A phenylalanine sits on a β-strand of the target, a DUF503 domain-containing protein from Chloroflexota, among hydrophobic neighbours and acidic side chains. The binder facing it is a nanobody. All structures and binding outcomes here come from models, and none has been measured.

Target: MIVSVCKLFLILPSRSLKDKRRIVRSLTEKAASRFRISVSEVDSNDVPAAAVIGMSSVSSESRHANSIIDRAIEFIQAERPDIEMMDVERETLTGF

Starting nanobody: EVQLVESGGGLVQAGGSLRLSCVASGITLSNKFLAWYRQPPGNERDWVATIFRERTFYADSVKGRFTVSRDNAKNTLYLQMNSLEPEDTATYYCWDFKLNIWGQGTLVTVSS

Numbering runs sequentially along each chain, not by an antibody scheme. Mutations are always in the binder, and each variant is built on and compared with the incumbent, the best design so far.

## Variant 1

Q: Binder Phe33 packs against target Ile11, Val47 and Ala50, Arg55 pairs with target Glu84, and Phe97 covers target Phe9, Ala50, Ala51, Val52 and Met86. What does Phe33Trp/Arg55Lys/Phe97Leu do?

A: It underperforms badly in silico. No reliable binding arrangement emerges, so contacts cannot explain the result, though reshaping two hydrophobic anchors at once may spoil the fit.

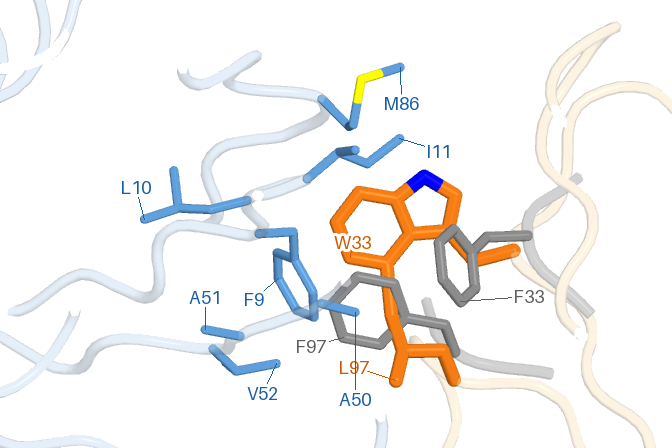
Phe33Trp and Phe97Leu with target Phe9, Ile11 and Met86; close-ups show old side chains gray, new ones orange and target residues blue. In every panel, a dashed line is a polar contact in that particular model; the description keeps to bonds found in a majority of the models.

## Variant 2

Q: Binder Phe52 touches target Ile11, Glu84 and Met86, while Lys98 lies against target Phe9 and salt-bridges Asp87 and Glu89. How does Phe52Tyr/Lys98Glu fare?

A: It underperforms in silico. Tyr52 hydrogen-bonds to target Glu84, but Arg55 loses its bridge there. Glu98 forfeits both salt bridges and sits near target Asp87, where like charges probably repel.

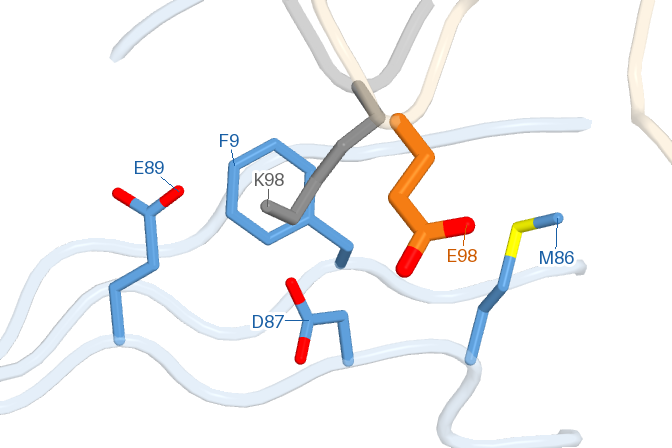
Lys98Glu with target Phe9, Asp87 and Glu89.

## Variant 3

Q: What if Phe52Ile/Phe97Leu replaces two binder rings that flank target Met86?

A: In silico, the variant underperforms. Ile52 keeps target Ile11 and Met86 but leaves Glu84, and Leu97 retains only target Val52. Aliphatic side chains seem to cover less of this surface.

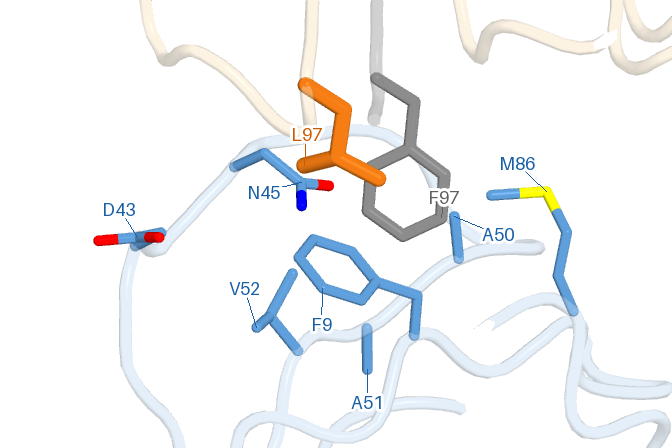
Phe97Leu with target Phe9, Val52 and Met86.

## Variant 4

Q: Binder Phe33 rests on target Ile11, Val47 and Ala50, whereas Ala35 has no lasting contact. What comes of Phe33Met/Ala35Tyr?

A: This pair underperforms by a wide margin in silico. The model cannot place the nanobody reliably, leaving the cause open; a tyrosine may be too bulky for an alanine's space.

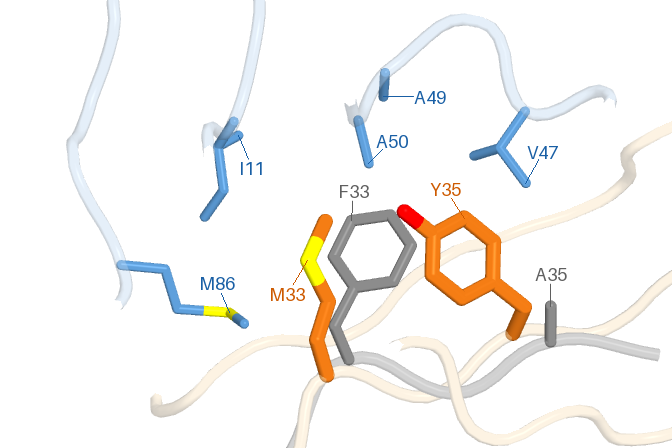
Phe33Met and Ala35Tyr with target Ile11, Val47 and Ala50.

## Variant 5

Q: Binder Thr50 grazes target Val47, Arg53 pairs with target Glu84, and Asn100 brushes target Asp43. How does Thr50Leu/Arg53Asn/Asn100Tyr compare?

A: It underperforms the incumbent in silico. The nanobody shifts, and Tyr100 packs on target Asp43 and hydrogen-bonds to Lys7. Leu50 and Asn53 make only glancing contacts, so the gains probably fail to repay the lost salt bridge and disturbed packing.

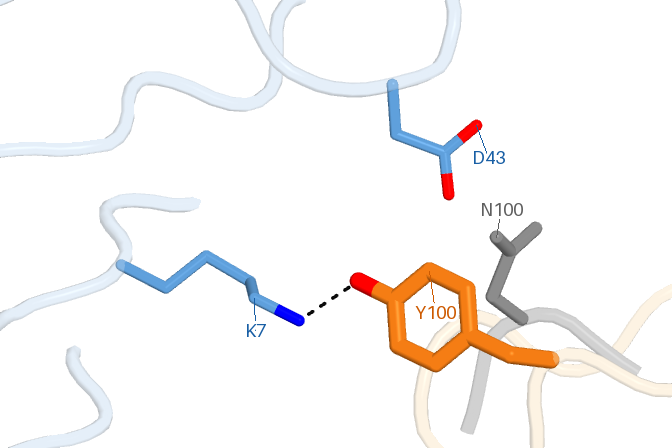
Asn100Tyr with target Lys7 and Asp43, the old binder overlaid on the new pose.

## Variant 6

Q: Phe33Tyr/Arg53His alters the binder ring on target Ile11 and the partner of target Glu84. What follows?

A: The variant underperforms in silico. Tyr33 keeps the old contacts, adds target Ala49 and hydrogen-bonds to the Pro48 backbone. However, His53 makes no stable contact and Arg55 also releases target Glu84, the likelier cost.

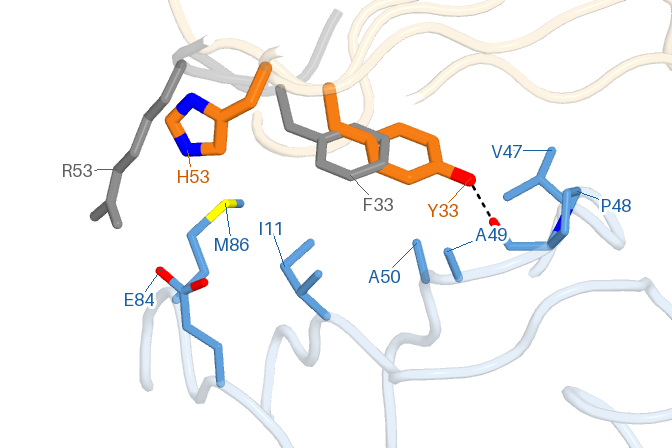
Phe33Tyr and Arg53His with target Ile11, Pro48 and Glu84.

## Variant 7

Q: Binder Arg53 bridges to target Glu84, Lys98 bridges to target Asp87 and Glu89, and Asn100 skims target Asp43. What about Arg53Tyr/Lys98Tyr/Asn100His?

A: In silico it underperforms. In a shifted pose, Tyr53 and Tyr98 hydrogen-bond to target Asp87 and Glu89 respectively, and His100 still skims Asp43. Binder Lys32 takes over the bridges to Asp87 and Glu89, but Phe33 leaves its hydrophobic patch, which probably outweighs the gains.

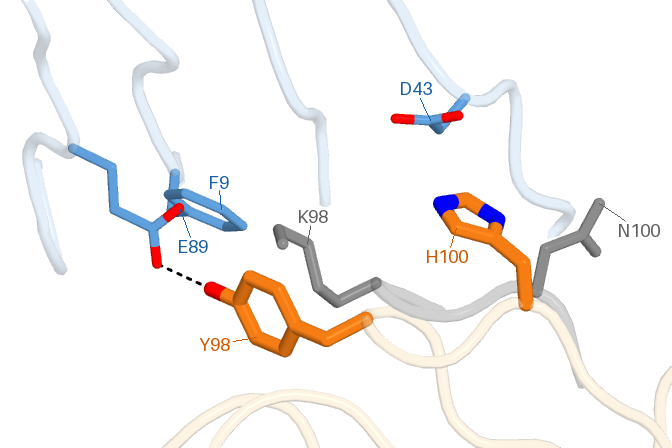
Lys98Tyr and Asn100His with target Phe9, Asp43 and Glu89, the old binder overlaid on the new pose.

## Variant 8

Q: Arg53Ala/Asn100Arg moves a positive charge from opposite target Glu84 to a position just touching target Asp43. What is the effect?

A: The variant underperforms severely in silico. Ala53 loses contact, while Arg100 pairs with target Asp43 but approaches the like-charged Lys7. The nanobody shifts off target Val47, suggesting that the two charge sites are not interchangeable.

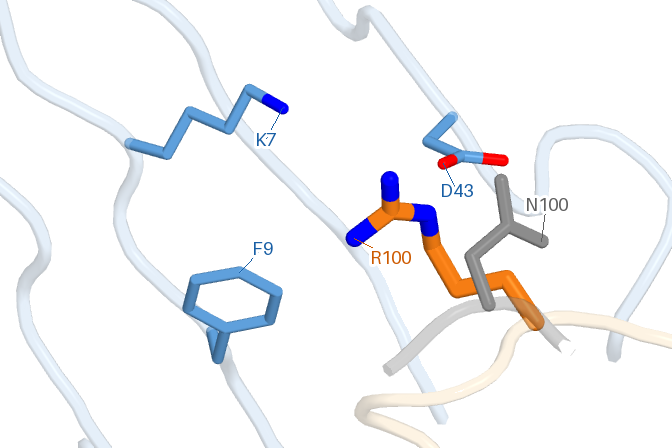
Asn100Arg with target Lys7, Phe9 and Asp43.

## Variant 9

Q: Binder Phe33 and Phe52 both press on target Ile11. How does Phe33Met/Phe52Ile do?

A: It underperforms in silico. Met33 keeps target Ile11 and reaches Met86 but gives up Val47 and Ala50, while Ile52 loses target Ile11. Flat rings probably fill this region better.

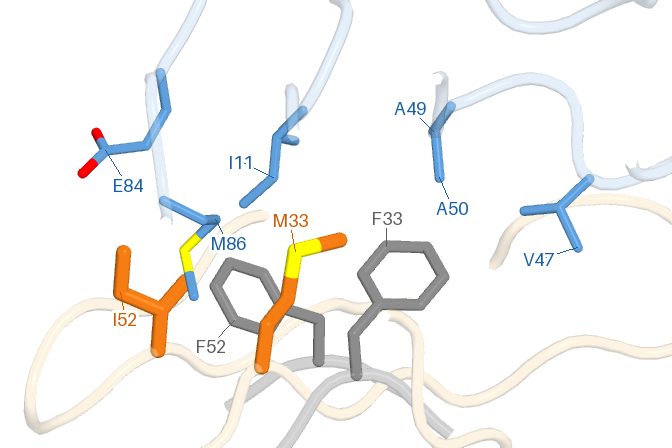
Phe33Met and Phe52Ile with target Ile11, Val47 and Met86.

## Variant 10

Q: Binder Phe97 covers the patch around target Phe9, Lys98 pairs with target Asp87 and Glu89, and Asn100 grazes target Asp43. What does Phe97Gln/Lys98Arg/Asn100Lys bring?

A: This combination underperforms in silico. The pose moves as Gln97 and Lys100 engage target Asp43. Arg98 finds no steady partner, and Arg53 loses target Glu84. A polar residue at 97 plausibly fails to anchor the loop.

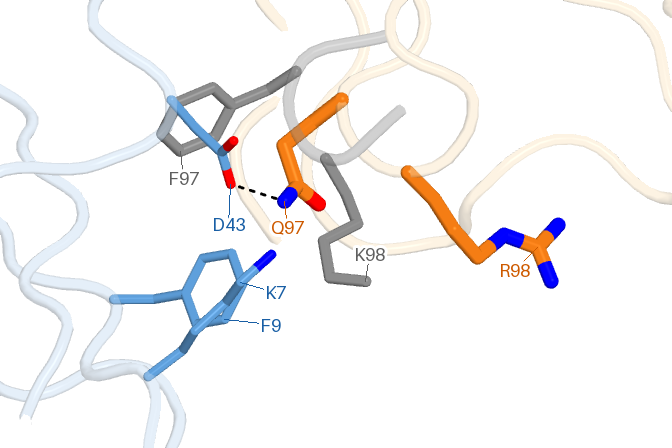
Phe97Gln and Lys98Arg with target Lys7, Phe9 and Asp43, the old binder overlaid on the new pose.

## Variant 11

Q: Phe33Pro/Phe97Leu/Asn100Tyr changes both binder rings on target Ala50 and the light contact with target Asp43. How does it fare?

A: It underperforms heavily in silico, with no dependable pose to inspect. Losing two rings may be responsible, and proline could also distort CDR1.

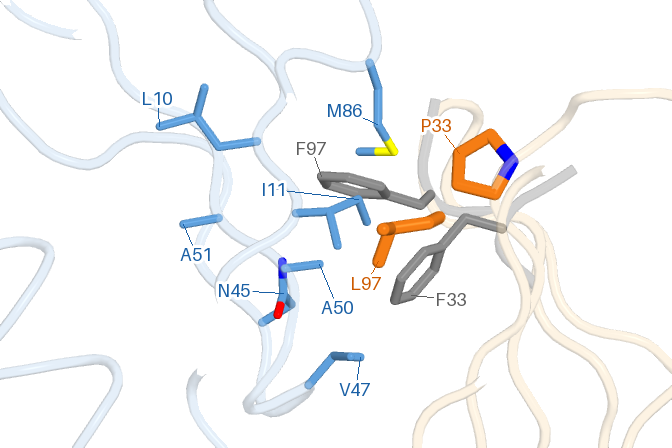
Phe33Pro and Phe97Leu with target Ile11, Val47 and Ala50.

## Variant 12

Q: Binder Phe52 and Phe97 share target Met86, and Asn100 lightly touches target Asp43. What happens with Phe52His/Phe97Leu/Asn100Ala?

A: The incumbent stays, as the variant underperforms in silico. His52 touches only target Ile11, Leu97 only target Ala50 and Met86, and Ala100 nothing consistently. Thinner packing and the loss of Arg55's salt bridge probably both contribute.

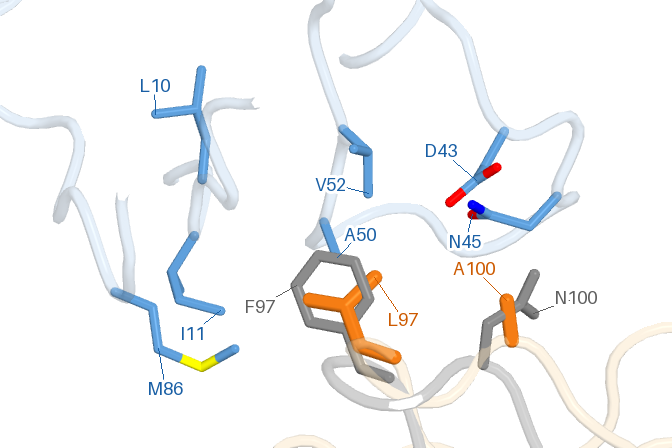
Phe97Leu and Asn100Ala with target Asp43, Ala50 and Met86.

## Variant 13

Q: Binder Phe52 packs on target Ile11, Glu84 and Met86, and Arg53 pairs with that same Glu84. What does Phe52Tyr/Arg53Lys do?

A: It outperforms in silico and becomes the incumbent. Tyr52 keeps the packing and adds a hydrogen bond to target Glu84, while Lys53 preserves the salt bridge. The hydroxyl plausibly helps, with Glu98 probably masking its benefit in variant 2, but neither mutation is tested alone.

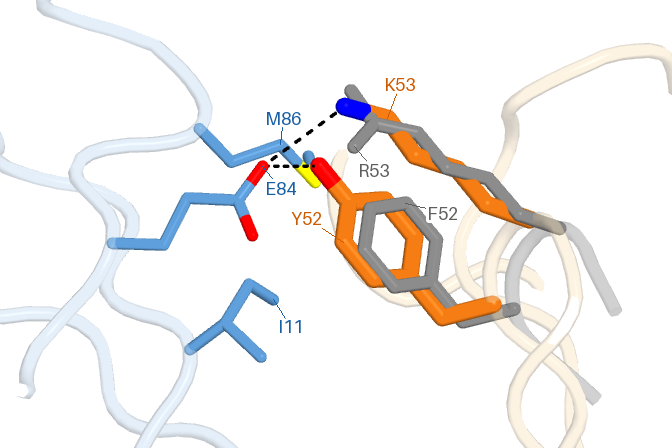
Phe52Tyr and Arg53Lys with target Ile11, Glu84 and Met86.

## Variant 14

Q: Binder Phe57 has no persistent contact with the target. How does Phe57Gln compare?

A: In silico, this single mutation outperforms the incumbent and is carried forward. Gln57 hydrogen-bonds to the backbone of target Ser14, and binder Trp47 gains contact with target Asp46. A flexible amide seems to suit this loop's exposed backbone better than a nonpolar ring.

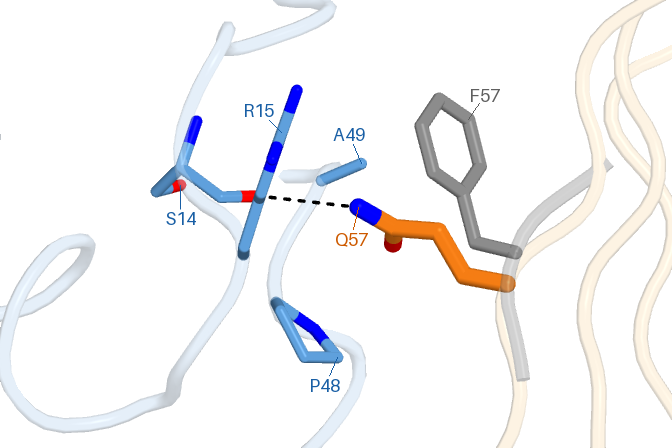
Phe57Gln with target Ser14 and Arg15.

## Variant 15

Q: Binder Glu54 has no steady partner, Arg55 pairs with target Glu84, and Lys98 meets target Phe9, Asp87 and Glu89. What comes of Glu54Gly/Arg55Asp/Lys98Arg?

A: The variant outperforms in silico, and all three mutations are kept. Gly54 and Asp55 make no lasting contact, while Arg98 retains lysine's packing and both bridges. The contacts do not explain the gain. Arginine's broad charged group may fit well now that Phe97, unlike in variant 10, is present.

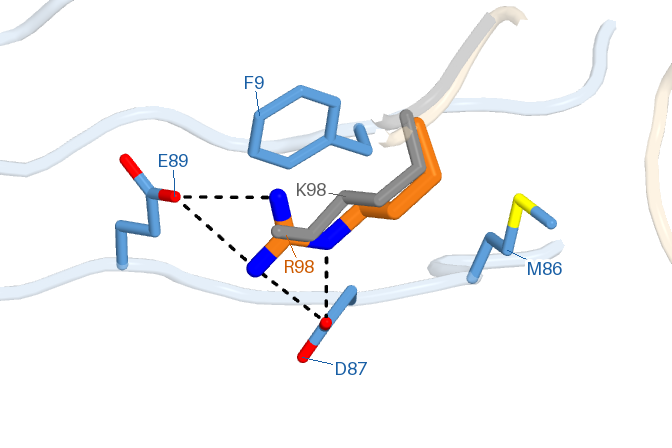
Lys98Arg with target Phe9, Asp87 and Glu89.

## Variant 16

Q: Binder Phe97 now spans target Phe9, Ile11, Ala50, Ala51, Val52 and Met86. What does Phe97Leu do alone?

A: It underperforms in silico. Leu97 reaches only target Ala50 and Met86, and neighbouring Arg98 stops packing on target Glu89. Leucine appears too small for this patch, consistent with every earlier variant containing it at 97.

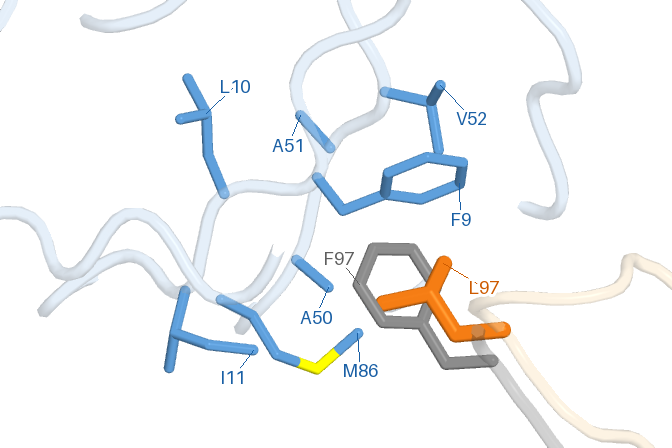
Phe97Leu with target Phe9, Ala50 and Met86.

## Variant 17

Q: Binder Asn31 grazes target Met86, Ala35 has no steady contact, and Arg98 bridges target Asp87 and Glu89. How does Asn31Ala/Ala35Gly/Arg98Val fare?

A: It underperforms markedly in silico. Ala31 and Gly35 add no contacts. Val98 packs on target Phe9, Met86 and Asp87 but cannot form salt bridges, a probable cost. Framework contacts with target Asp46 and Val47 also slip, perhaps because glycine loosens the scaffold.

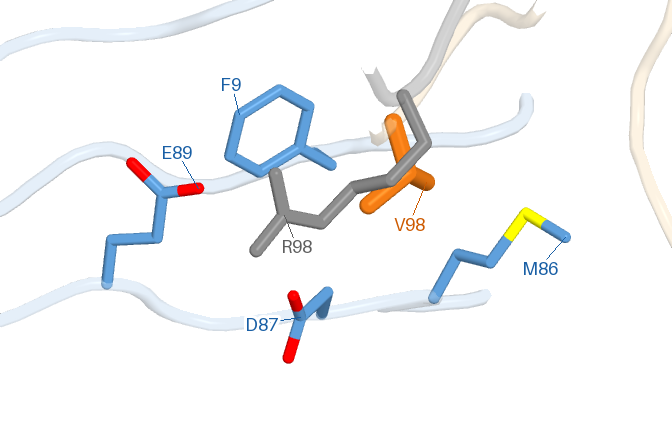
Arg98Val with target Phe9, Asp87 and Glu89.

## Variant 18

Q: Binder Thr50 rests on target Val47, Lys53 pairs with target Glu84, and Phe97 fills the patch by target Phe9. What follows from Thr50His/Lys53Glu/Phe97Ile?

A: In silico, the variant underperforms by a large margin. The pose shifts, His50 moves to target Ile11, Glu53 has no partner, and Ile97 keeps only target Phe9 and Val52. Charge reversal and reduced packing probably compound each other.

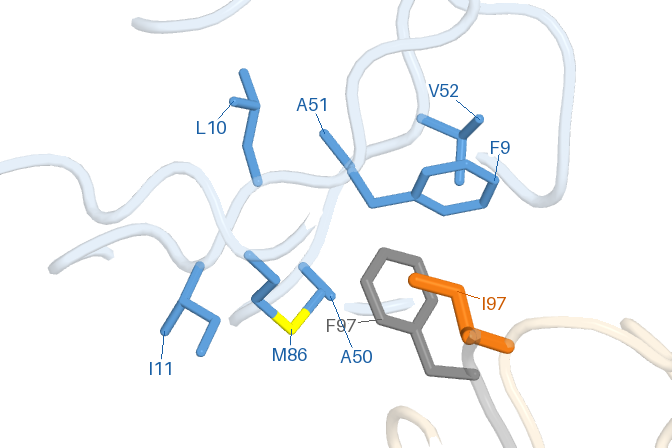
Phe97Ile with target Phe9, Val52 and Met86.

## The resulting design

The best design is variant 15, carrying Phe52Tyr/Arg53Lys/Glu54Gly/Arg55Asp/Phe57Gln/Lys98Arg. It far outperforms the starting nanobody in silico, and its interface is confidently predicted.

Final nanobody: EVQLVESGGGLVQAGGSLRLSCVASGITLSNKFLAWYRQPPGNERDWVATIYKGDTQYADSVKGRFTVSRDNAKNTLYLQMNSLEPEDTATYYCWDFRLNIWGQGTLVTVSS

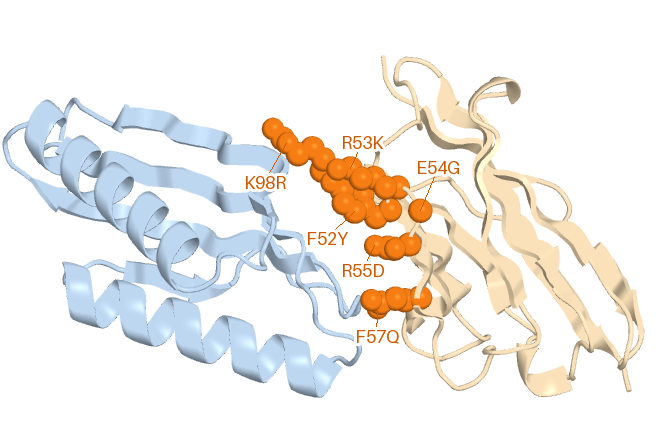
The final complex, with the target pale blue, the binder pale orange and side chains that differ from the start as orange spheres.

## What this target wants

The predictions favor aromatic rings on the target's hydrophobic centre. Binder Phe97, the best-supported requirement, covers the patch around target Phe9, and Phe33 covers target Ile11, Val47, Ala49 and Ala50. Binder Tyr37, Trp47, Thr50 and Trp95 support the target loop from Asn45 to Pro48, though only Thr50 among them is varied here.

At the rim, the predictions favor positive charges and hydrogen-bond donors: binder Tyr52 and Lys53 at target Glu84, Arg98 across target Asp87 and Glu89, and Gln57 at the target's Ser14 backbone. The salt bridge from binder position 55 appears dispensable.

They disfavor smaller or polar side chains at binder 97, losing the ring at 33 or 52, neutral or acidic residues at 53 or 98, and trading central contacts for ones at target Asp43. Most of these lessons rest on combined mutations; only Phe57Gln and Phe97Leu are tested alone.